Changing a nanobody against PmgA, step by step

The target is PmgA: MANNNEIDPLLTLELSGVKTYESQEEAWGARLYEWLNTYQGEVYGDPSWGNVLPQFKHEPTNLSHVQIAVEAMLLQKLTVDLSDIPISGLSVAEGDAFDKLKISIRIRDITITQDVVL

The starting nanobody, numbered sequentially rather than by an antibody scheme: QVQLVESGGGLVQPGGSLRLSCAASGFSLSSSYVYLLGWFRQAPGQGLEAVAAIRGSGGSTYYADSVKGRFTISRDNSKNTLYLQMNSLRAEDTAVYYCAALVRPSDYDNNFKLYWGQGTLVTVSS

Computed backbone of the complex, before any changes:
Amino acid sequence: MANNNEIDPLLTLELSGVKTYESQEEAWGARLYEWLNTYQGEVYGDPSWGNVLPQFKHEPTNLSHVQIAVEAMLLQKLTVDLSDIPISGLSVAEGDAFDKLKISIRIRDITITQDVVL
Amino acid sequence: QVQLVESGGGLVQPGGSLRLSCAASGFSLSSSYVYLLGWFRQAPGQGLEAVAAIRGSGGSTYYADSVKGRFTISRDNSKNTLYLQMNSLRAEDTAVYYCAALVRPSDYDNNFKLYWGQGTLVTVSS
Repeated sequence: MANNNEIDPLLTLELSGVKTYESQEEAWGARLYEWLNTYQGEVYGDPSWGNVLPQFKHEPTNLSHVQIAVEAMLLQKLTVDLSDIPISGLSVAEGDAFDKLKISIRIRDITITQDVVL
Repeated sequence: QVQLVESGGGLVQPGGSLRLSCAASGFSLSSSYVYLLGWFRQAPGQGLEAVAAIRGSGGSTYYADSVKGRFTISRDNSKNTLYLQMNSLRAEDTAVYYCAALVRPSDYDNNFKLYWGQGTLVTVSS
């Protein structure tokens, strides 16, 4: 078993010559990207699915109590909405403007970074 | 090996108090590499709920509205332990409680690794 910073080589090597594990990571990344761009309530038939970032629209993004609240709510929602994706890390930082956040989410060794306007 | 082990759960009457502990090993809670420490809970048949969190630097805290004023997150660096003091407990606080840590792997990796404990059950019942 690989440690926290390594990909399990047996999972990434298939005898068919197709790296299913990397393709799966790309699929997980695409689904996470979709989630980060879908607000809760926007999905027909599943209105609980989606991020809750609009709840923070009036909060300054450079304050650490705002950032920690976003982190807590993201971890909560990601665990529910994307329970099949092995989220292995998360960080939230001030973006390049007061109304922007930089959200980074790790899936094993792949990181998805998204700037989000609040 | 990074490990988080919760303890202190049990049966308690409404209005009572309980203190949960999360003993950390494999890293120091006082390390500058600790980004976030938190408590989460899951009631039977429900999704995970963030309860409380504390930033590794600066000590900023978060509390869910449902627990604000009743619960206090704290840490004791000499014992390498995170705590959740739970006062004025209610039936709706019944859940399995998990501690979590986001820990930076190195100085040049801003992607924090997420670790979970195994959980400790809290039951609030007459």

All structures here are computed, and the effect of each change is inferred from those predictions, not measured.

What does K113Q/L114N do in the nanobody's CDR3 loop?

Prediction: The pair is expected to hurt relative to the starting design, which serves as the reference. Binder Leu114 rests against target Ser88, their backbones joined by a hydrogen bond, while Lys113 only grazes the target. The variant has no reliable placement, so its contacts are unknown. Losing the leucine may matter more, but this step cannot separate the changes.

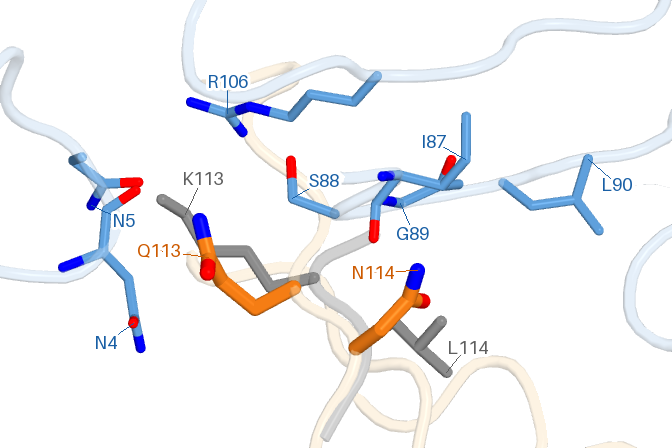
K113Q/L114N overlaid on the reference pose near target Ser88 and Arg106, with old side chains gray, new ones orange and target residues blue. Only one of the repeated predictions is pictured each time, with dashes for its possible hydrogen bonds; the text counts only contacts that most of the models share.

How does R55H/L114Q fare?

Prediction: This variant is expected to be a weaker binder. In CDR2, Arg55 forms a salt bridge with target Glu71, hydrogen-bonds to Gln67 and leans on Ile68. Histidine is shorter and mostly uncharged, so it probably cannot do the same. Leu114 is also replaced, and no dependable complex emerges.

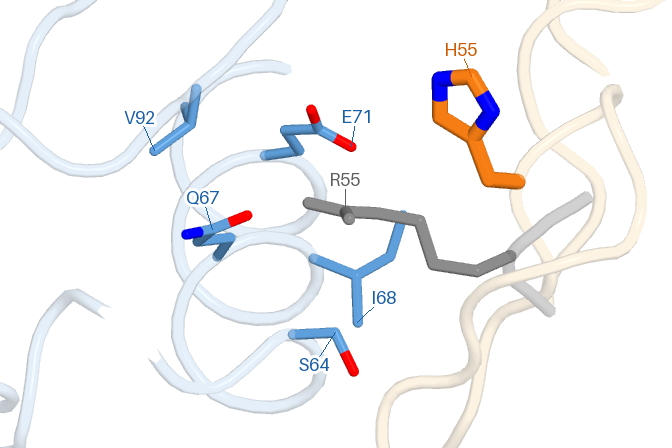
R55H beside target Gln67, Ile68 and Glu71.

What about S60N/T61Q/Y62L, further along CDR2?

Prediction: The combination is predicted to be damaging. Binder Tyr62 covers Ile68, Ala69 and Ala72 on the target helix, Ser60 hydrogen-bonds to target Ser64, and Thr61 is marginal. The new arrangement is uncertain, though leucine would plausibly cover less of this nonpolar patch than a ring does.

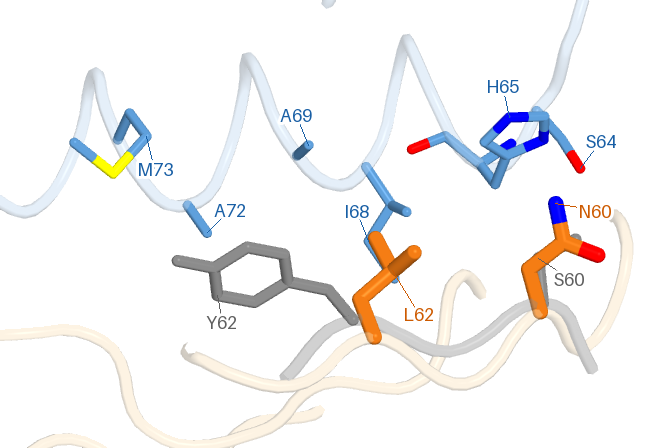
Y62L and S60N overlaid on the reference pose near target Ser64, Ile68, Ala69 and Ala72.

What happens with L114E alone?

Prediction: It is expected to hurt, and the starting design remains the reference. Glutamate could in principle keep the backbone hydrogen bond to target Ser88, yet the variant finds no convincing position. This suggests that the leucine side chain itself matters, perhaps because nearby target Leu75 and Ile87 favor a nonpolar neighbor.

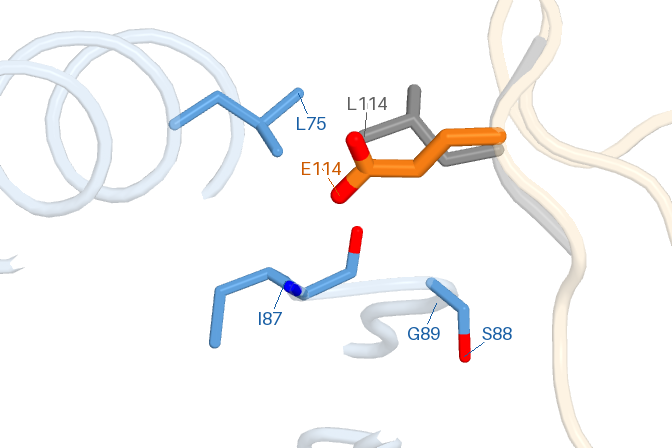
L114E overlaid on the reference pose near target Leu75, Ile87 and Ser88.

Does A53L in CDR2 make a difference?

Prediction: The result is expected to be a much stronger binder, and it becomes the reference. Alanine reaches only target Ile68, whereas leucine spans Ile68 and Ala72, a helical turn apart. The larger side chain probably fills space along this hydrophobic face without burying a polar group.

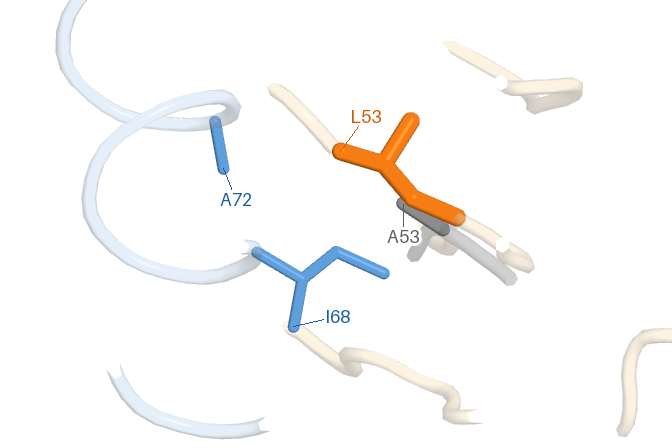
A53L against target Ile68 and Ala72.

What follows from Y35L/N111T/F112D?

Prediction: These changes are predicted to be severely damaging. Tyr35 in CDR1 lies against target Glu71 and Ser91 and hydrogen-bonds to Glu71 and the Val92 backbone, linking helix and strand. Binder Phe112 also meets Ser91, while Asn111 contacts target Arg106 and bonds to target Thr111. The variant cannot be placed reliably. Losing both rings and the tyrosine hydroxyl is a plausible cause.

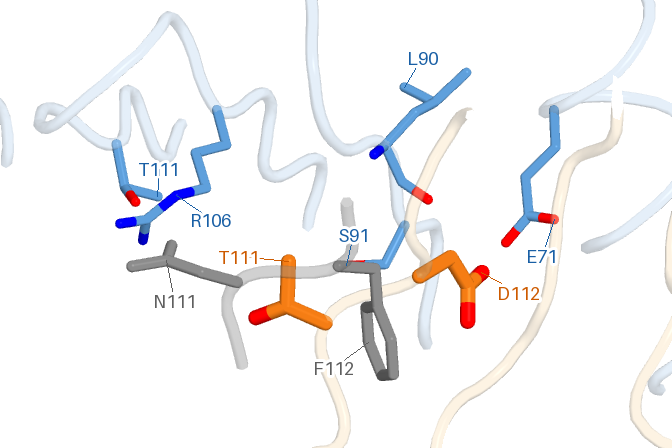
F112D and N111T near target Ser91, Arg106 and Thr111.

How does Y35W/Y62W/P105A compare?

Prediction: It is expected to be a weaker binder. Trp62 keeps the helix contacts of Tyr62. Trp35 still hydrogen-bonds to target Glu71, but loses the tyrosine's close packing and its bond to the target Val92 backbone. Binder Arg55 also loses its bond to Gln67, and Ala105 gives up proline's faint contact with target Arg106. Position 35 is the likeliest culprit, though it is not isolated.

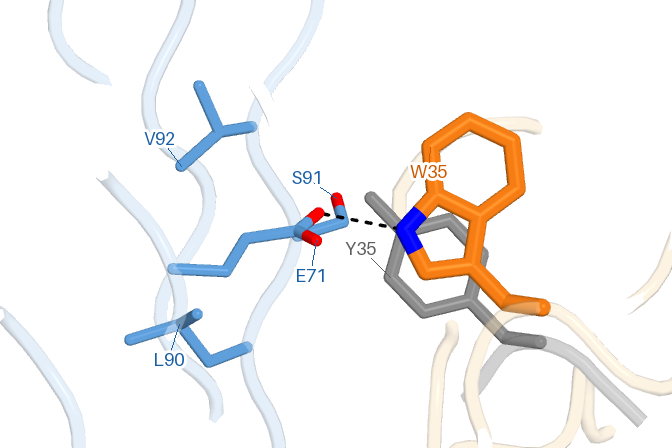
Y35W beside target Glu71, Ser91 and Val92.

What is the effect of adding acidic side chains with G58D/L102E?

Prediction: The pair is predicted to be advantageous and is carried into the reference. Binder Asp58 hydrogen-bonds to target Ser64, where glycine had no lasting contact. In CDR3, Leu102 touched target Gly89; Glu102 lies along both Gly89 and Leu90 and hydrogen-bonds to the Leu90 backbone. Elsewhere, binder Arg55 settles against Gln67, while Leu36 loses contact with target Glu71 and Asn111 loses its bond to target Thr111. Either new hydrogen bond could explain the gain.

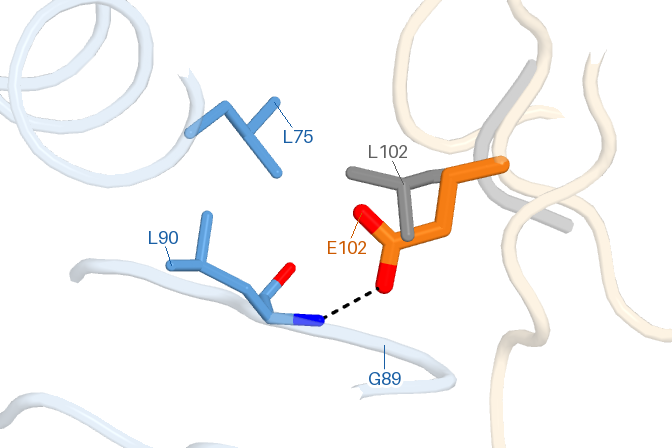
L102E beside target Leu75, Gly89 and Leu90.

Where does S60R/T61V/L114R lead?

Prediction: The set is expected to hurt badly. In the reference, Ser60 bonds to target Ser64, Thr61 skims target Ile68, and Leu114 now sits against target Leu75. The variant's contacts are unresolved, but bulky, charged arginines seem ill suited to replace either a small hydrogen-bonding residue or a hydrophobic one.

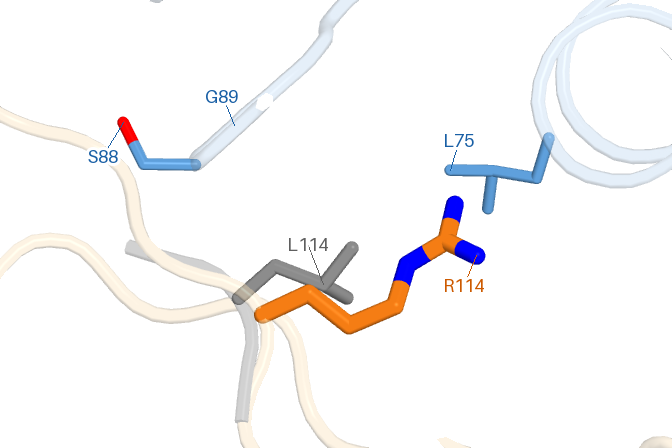
L114R overlaid on the reference pose near target Leu75 and Ser88.

And L53N/S60N/T61V?

Prediction: A far weaker binder is expected. Asparagine is close to leucine in size, but at position 53 it would present a polar amide to target Ile68 and Ala72. The bond from binder position 60 to target Ser64 may suffer too. With no trustworthy structure, the blame stays shared.

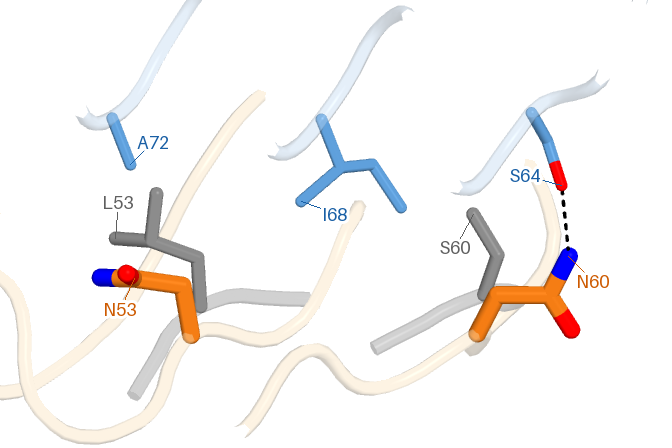
L53N and S60N near target Ser64, Ile68 and Ala72.

What does L53K do by itself?

Prediction: This change is predicted to be highly damaging. Leucine's fit against target Ile68 and Ala72 gives way to an uncertain binding arrangement. Lysine has a long hydrocarbon stem, but its charged tip is probably costly to bury against this face.

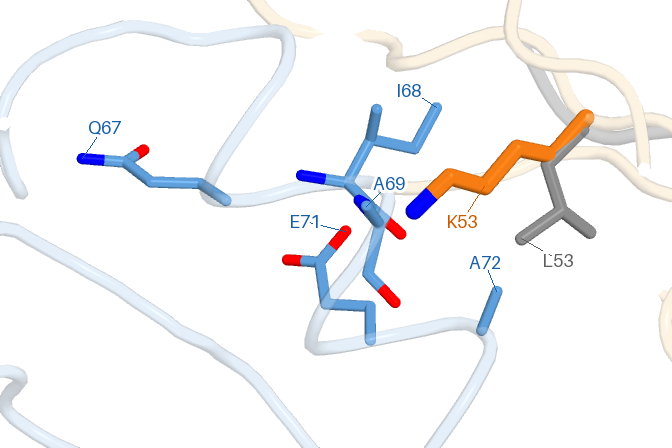
L53K overlaid on the reference pose near target Ile68, Glu71 and Ala72.

How does the design respond to L53A/E102F/K113Y?

Prediction: Together they are expected to hurt greatly. The return to alanine undoes an earlier large gain, and phenylalanine cannot make the Glu102 side chain's bond to target Leu90. Binder Lys113 had little contact to lose. The variant has no settled position, so these explanations rest on the reference.

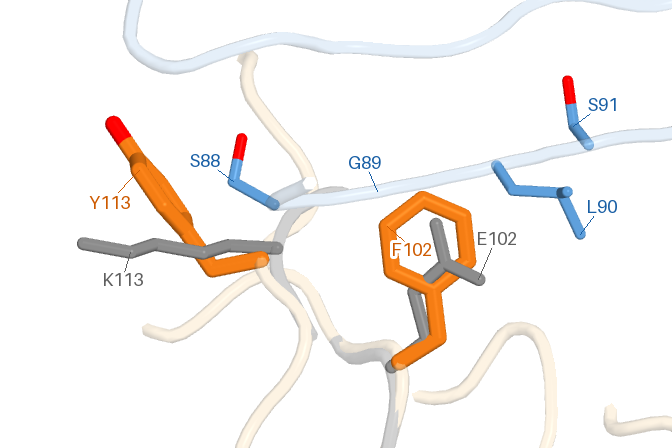
E102F and K113Y overlaid on the reference pose along target Ser88 to Ser91.

What comes of Y108G/N111R/K113F in CDR3?

Prediction: The trio is expected to help, and the variant becomes the reference. The contacts do not explain why. Binder position 108 has no persistent contact before or after, and Phe113 only brushes target Ser88 and Arg106. Where Asn111 lay against target Arg106, Arg111 brings a like charge close, which is normally unfavorable.

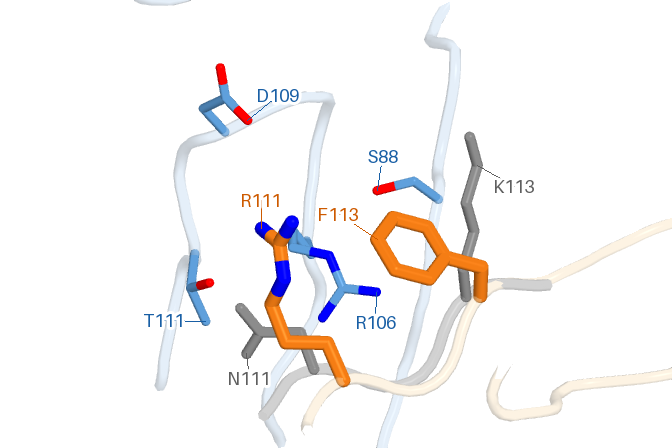
N111R and K113F near target Ser88, Arg106 and Asp109.

What about Y35L/L53I/R55S?

Prediction: This is expected to be a much weaker binder. Tyr35 and Arg55 both engage target Glu71 and the Val92 backbone. Leucine lacks the hydroxyl and serine lacks the reach and charge, so that network is probably lost, although no reliable complex is available to show it. The effect of isoleucine at 53 cannot be separated out.

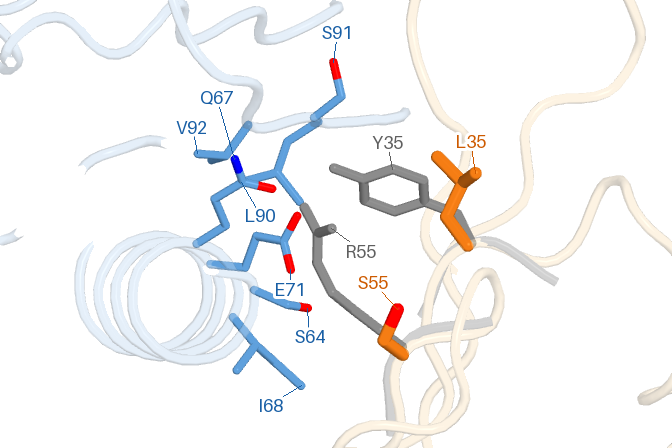
R55S and Y35L overlaid on the reference pose near target Gln67, Glu71 and Val92.

How does Y62M/F113Y/L114R turn out?

Prediction: The step is predicted to be very damaging. Flexible methionine replaces the ring covering target Ile68, Ala69 and Ala72, and arginine replaces the leucine beside target Leu75. Binder Phe113 was only at the margin. The new contacts are uncertain, but disturbing both hydrophobic patches could account for the loss.

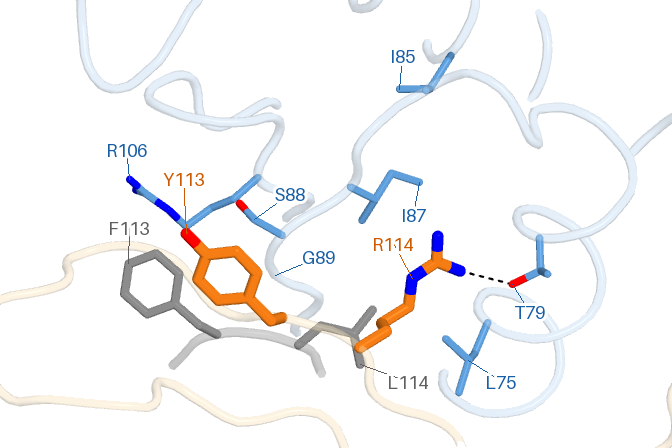
L114R and F113Y near target Leu75, Ser88 and Arg106.

Does R111K alter anything?

Prediction: It is predicted to be tolerated, with essentially no change, so the reference keeps arginine. Lysine rests against target Arg106, close to where Arg111 held its positive charge. This position appears indifferent to which of these basic side chains it carries.

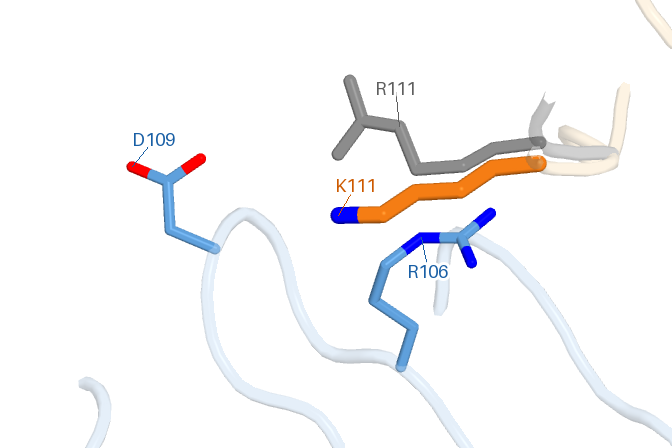
R111K beside target Arg106 and Asp109.

What does L36F do in CDR1?

Prediction: It is expected to hurt severely. Phenylalanine touches target Ile68 just as leucine does, but binder Tyr35 loses its hydrogen bond to target Glu71, and binder Glu102 ends up near that same negative side chain. The bulkier ring seems to shift the interface, keeping its own contact at its neighbors' expense.

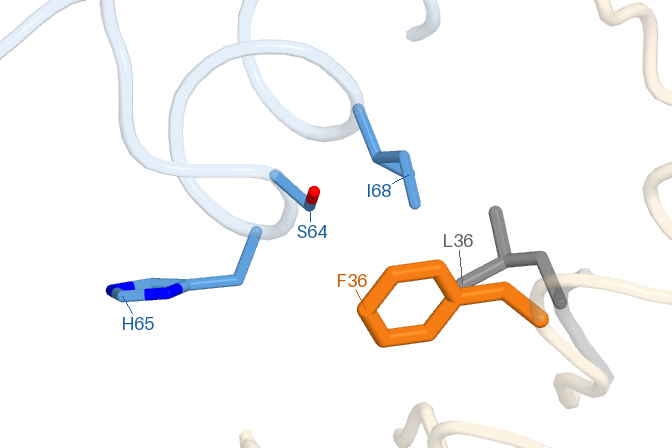
L36F near target Ser64, His65 and Ile68, with the reference binder overlaid on the new pose.

The best design carries A53L/G58D/L102E/Y108G/N111R/K113F. Its interface is predicted with confidence, and it is expected to be a much stronger binder than the start.

Its sequence is: QVQLVESGGGLVQPGGSLRLSCAASGFSLSSSYVYLLGWFRQAPGQGLEAVALIRGSDGSTYYADSVKGRFTISRDNSKNTLYLQMNSLRAEDTAVYYCAAEVRPSDGDNRFFLYWGQGTLVTVSS

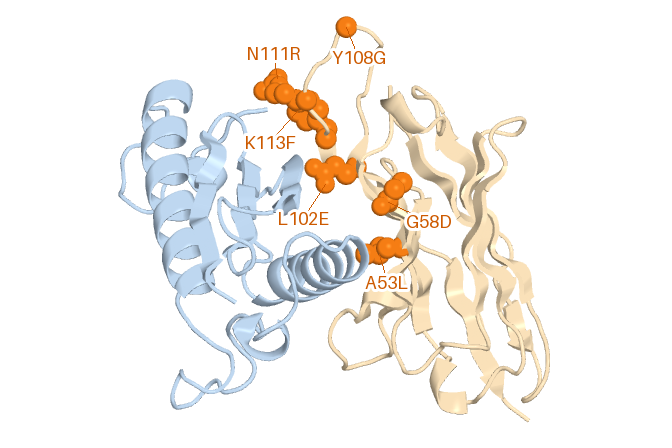
The final complex, with PmgA pale blue, the nanobody pale orange and side chains that differ from the start as orange spheres.

The predictions favor a binder that covers the nonpolar face of the PmgA helix. Leucine at binder position 53, spanning target Ile68 and Ala72, is the clearest individual gain. Leu36 and Tyr62 flank it, while framework residues Ala50, Phe40 and Leu48 continue the cover over target Ala72, Leu75 and Thr79. Leucine is also favored at 114, where it meets target Leu75 and pairs its backbone with Ser88.

Around that core, the favored designs keep Tyr35 and Arg55 directed at target Glu71 and the Val92 backbone, and Ser60 at target Ser64. Asp58 and Glu102, favored as a pair, add hydrogen bonds to target Ser64 and the Leu90 backbone. Gly108, Arg111 and Phe113 are favored as a group for unclear reasons, and lysine serves about as well at 111.

The predictions argue directly against lysine at 53, glutamate at 114 and phenylalanine at 36. With less certainty, because the changes came in groups, they also discourage other polar side chains at 53 or 114 and the loss of Tyr35, Arg55 or the aromatic ring at 62.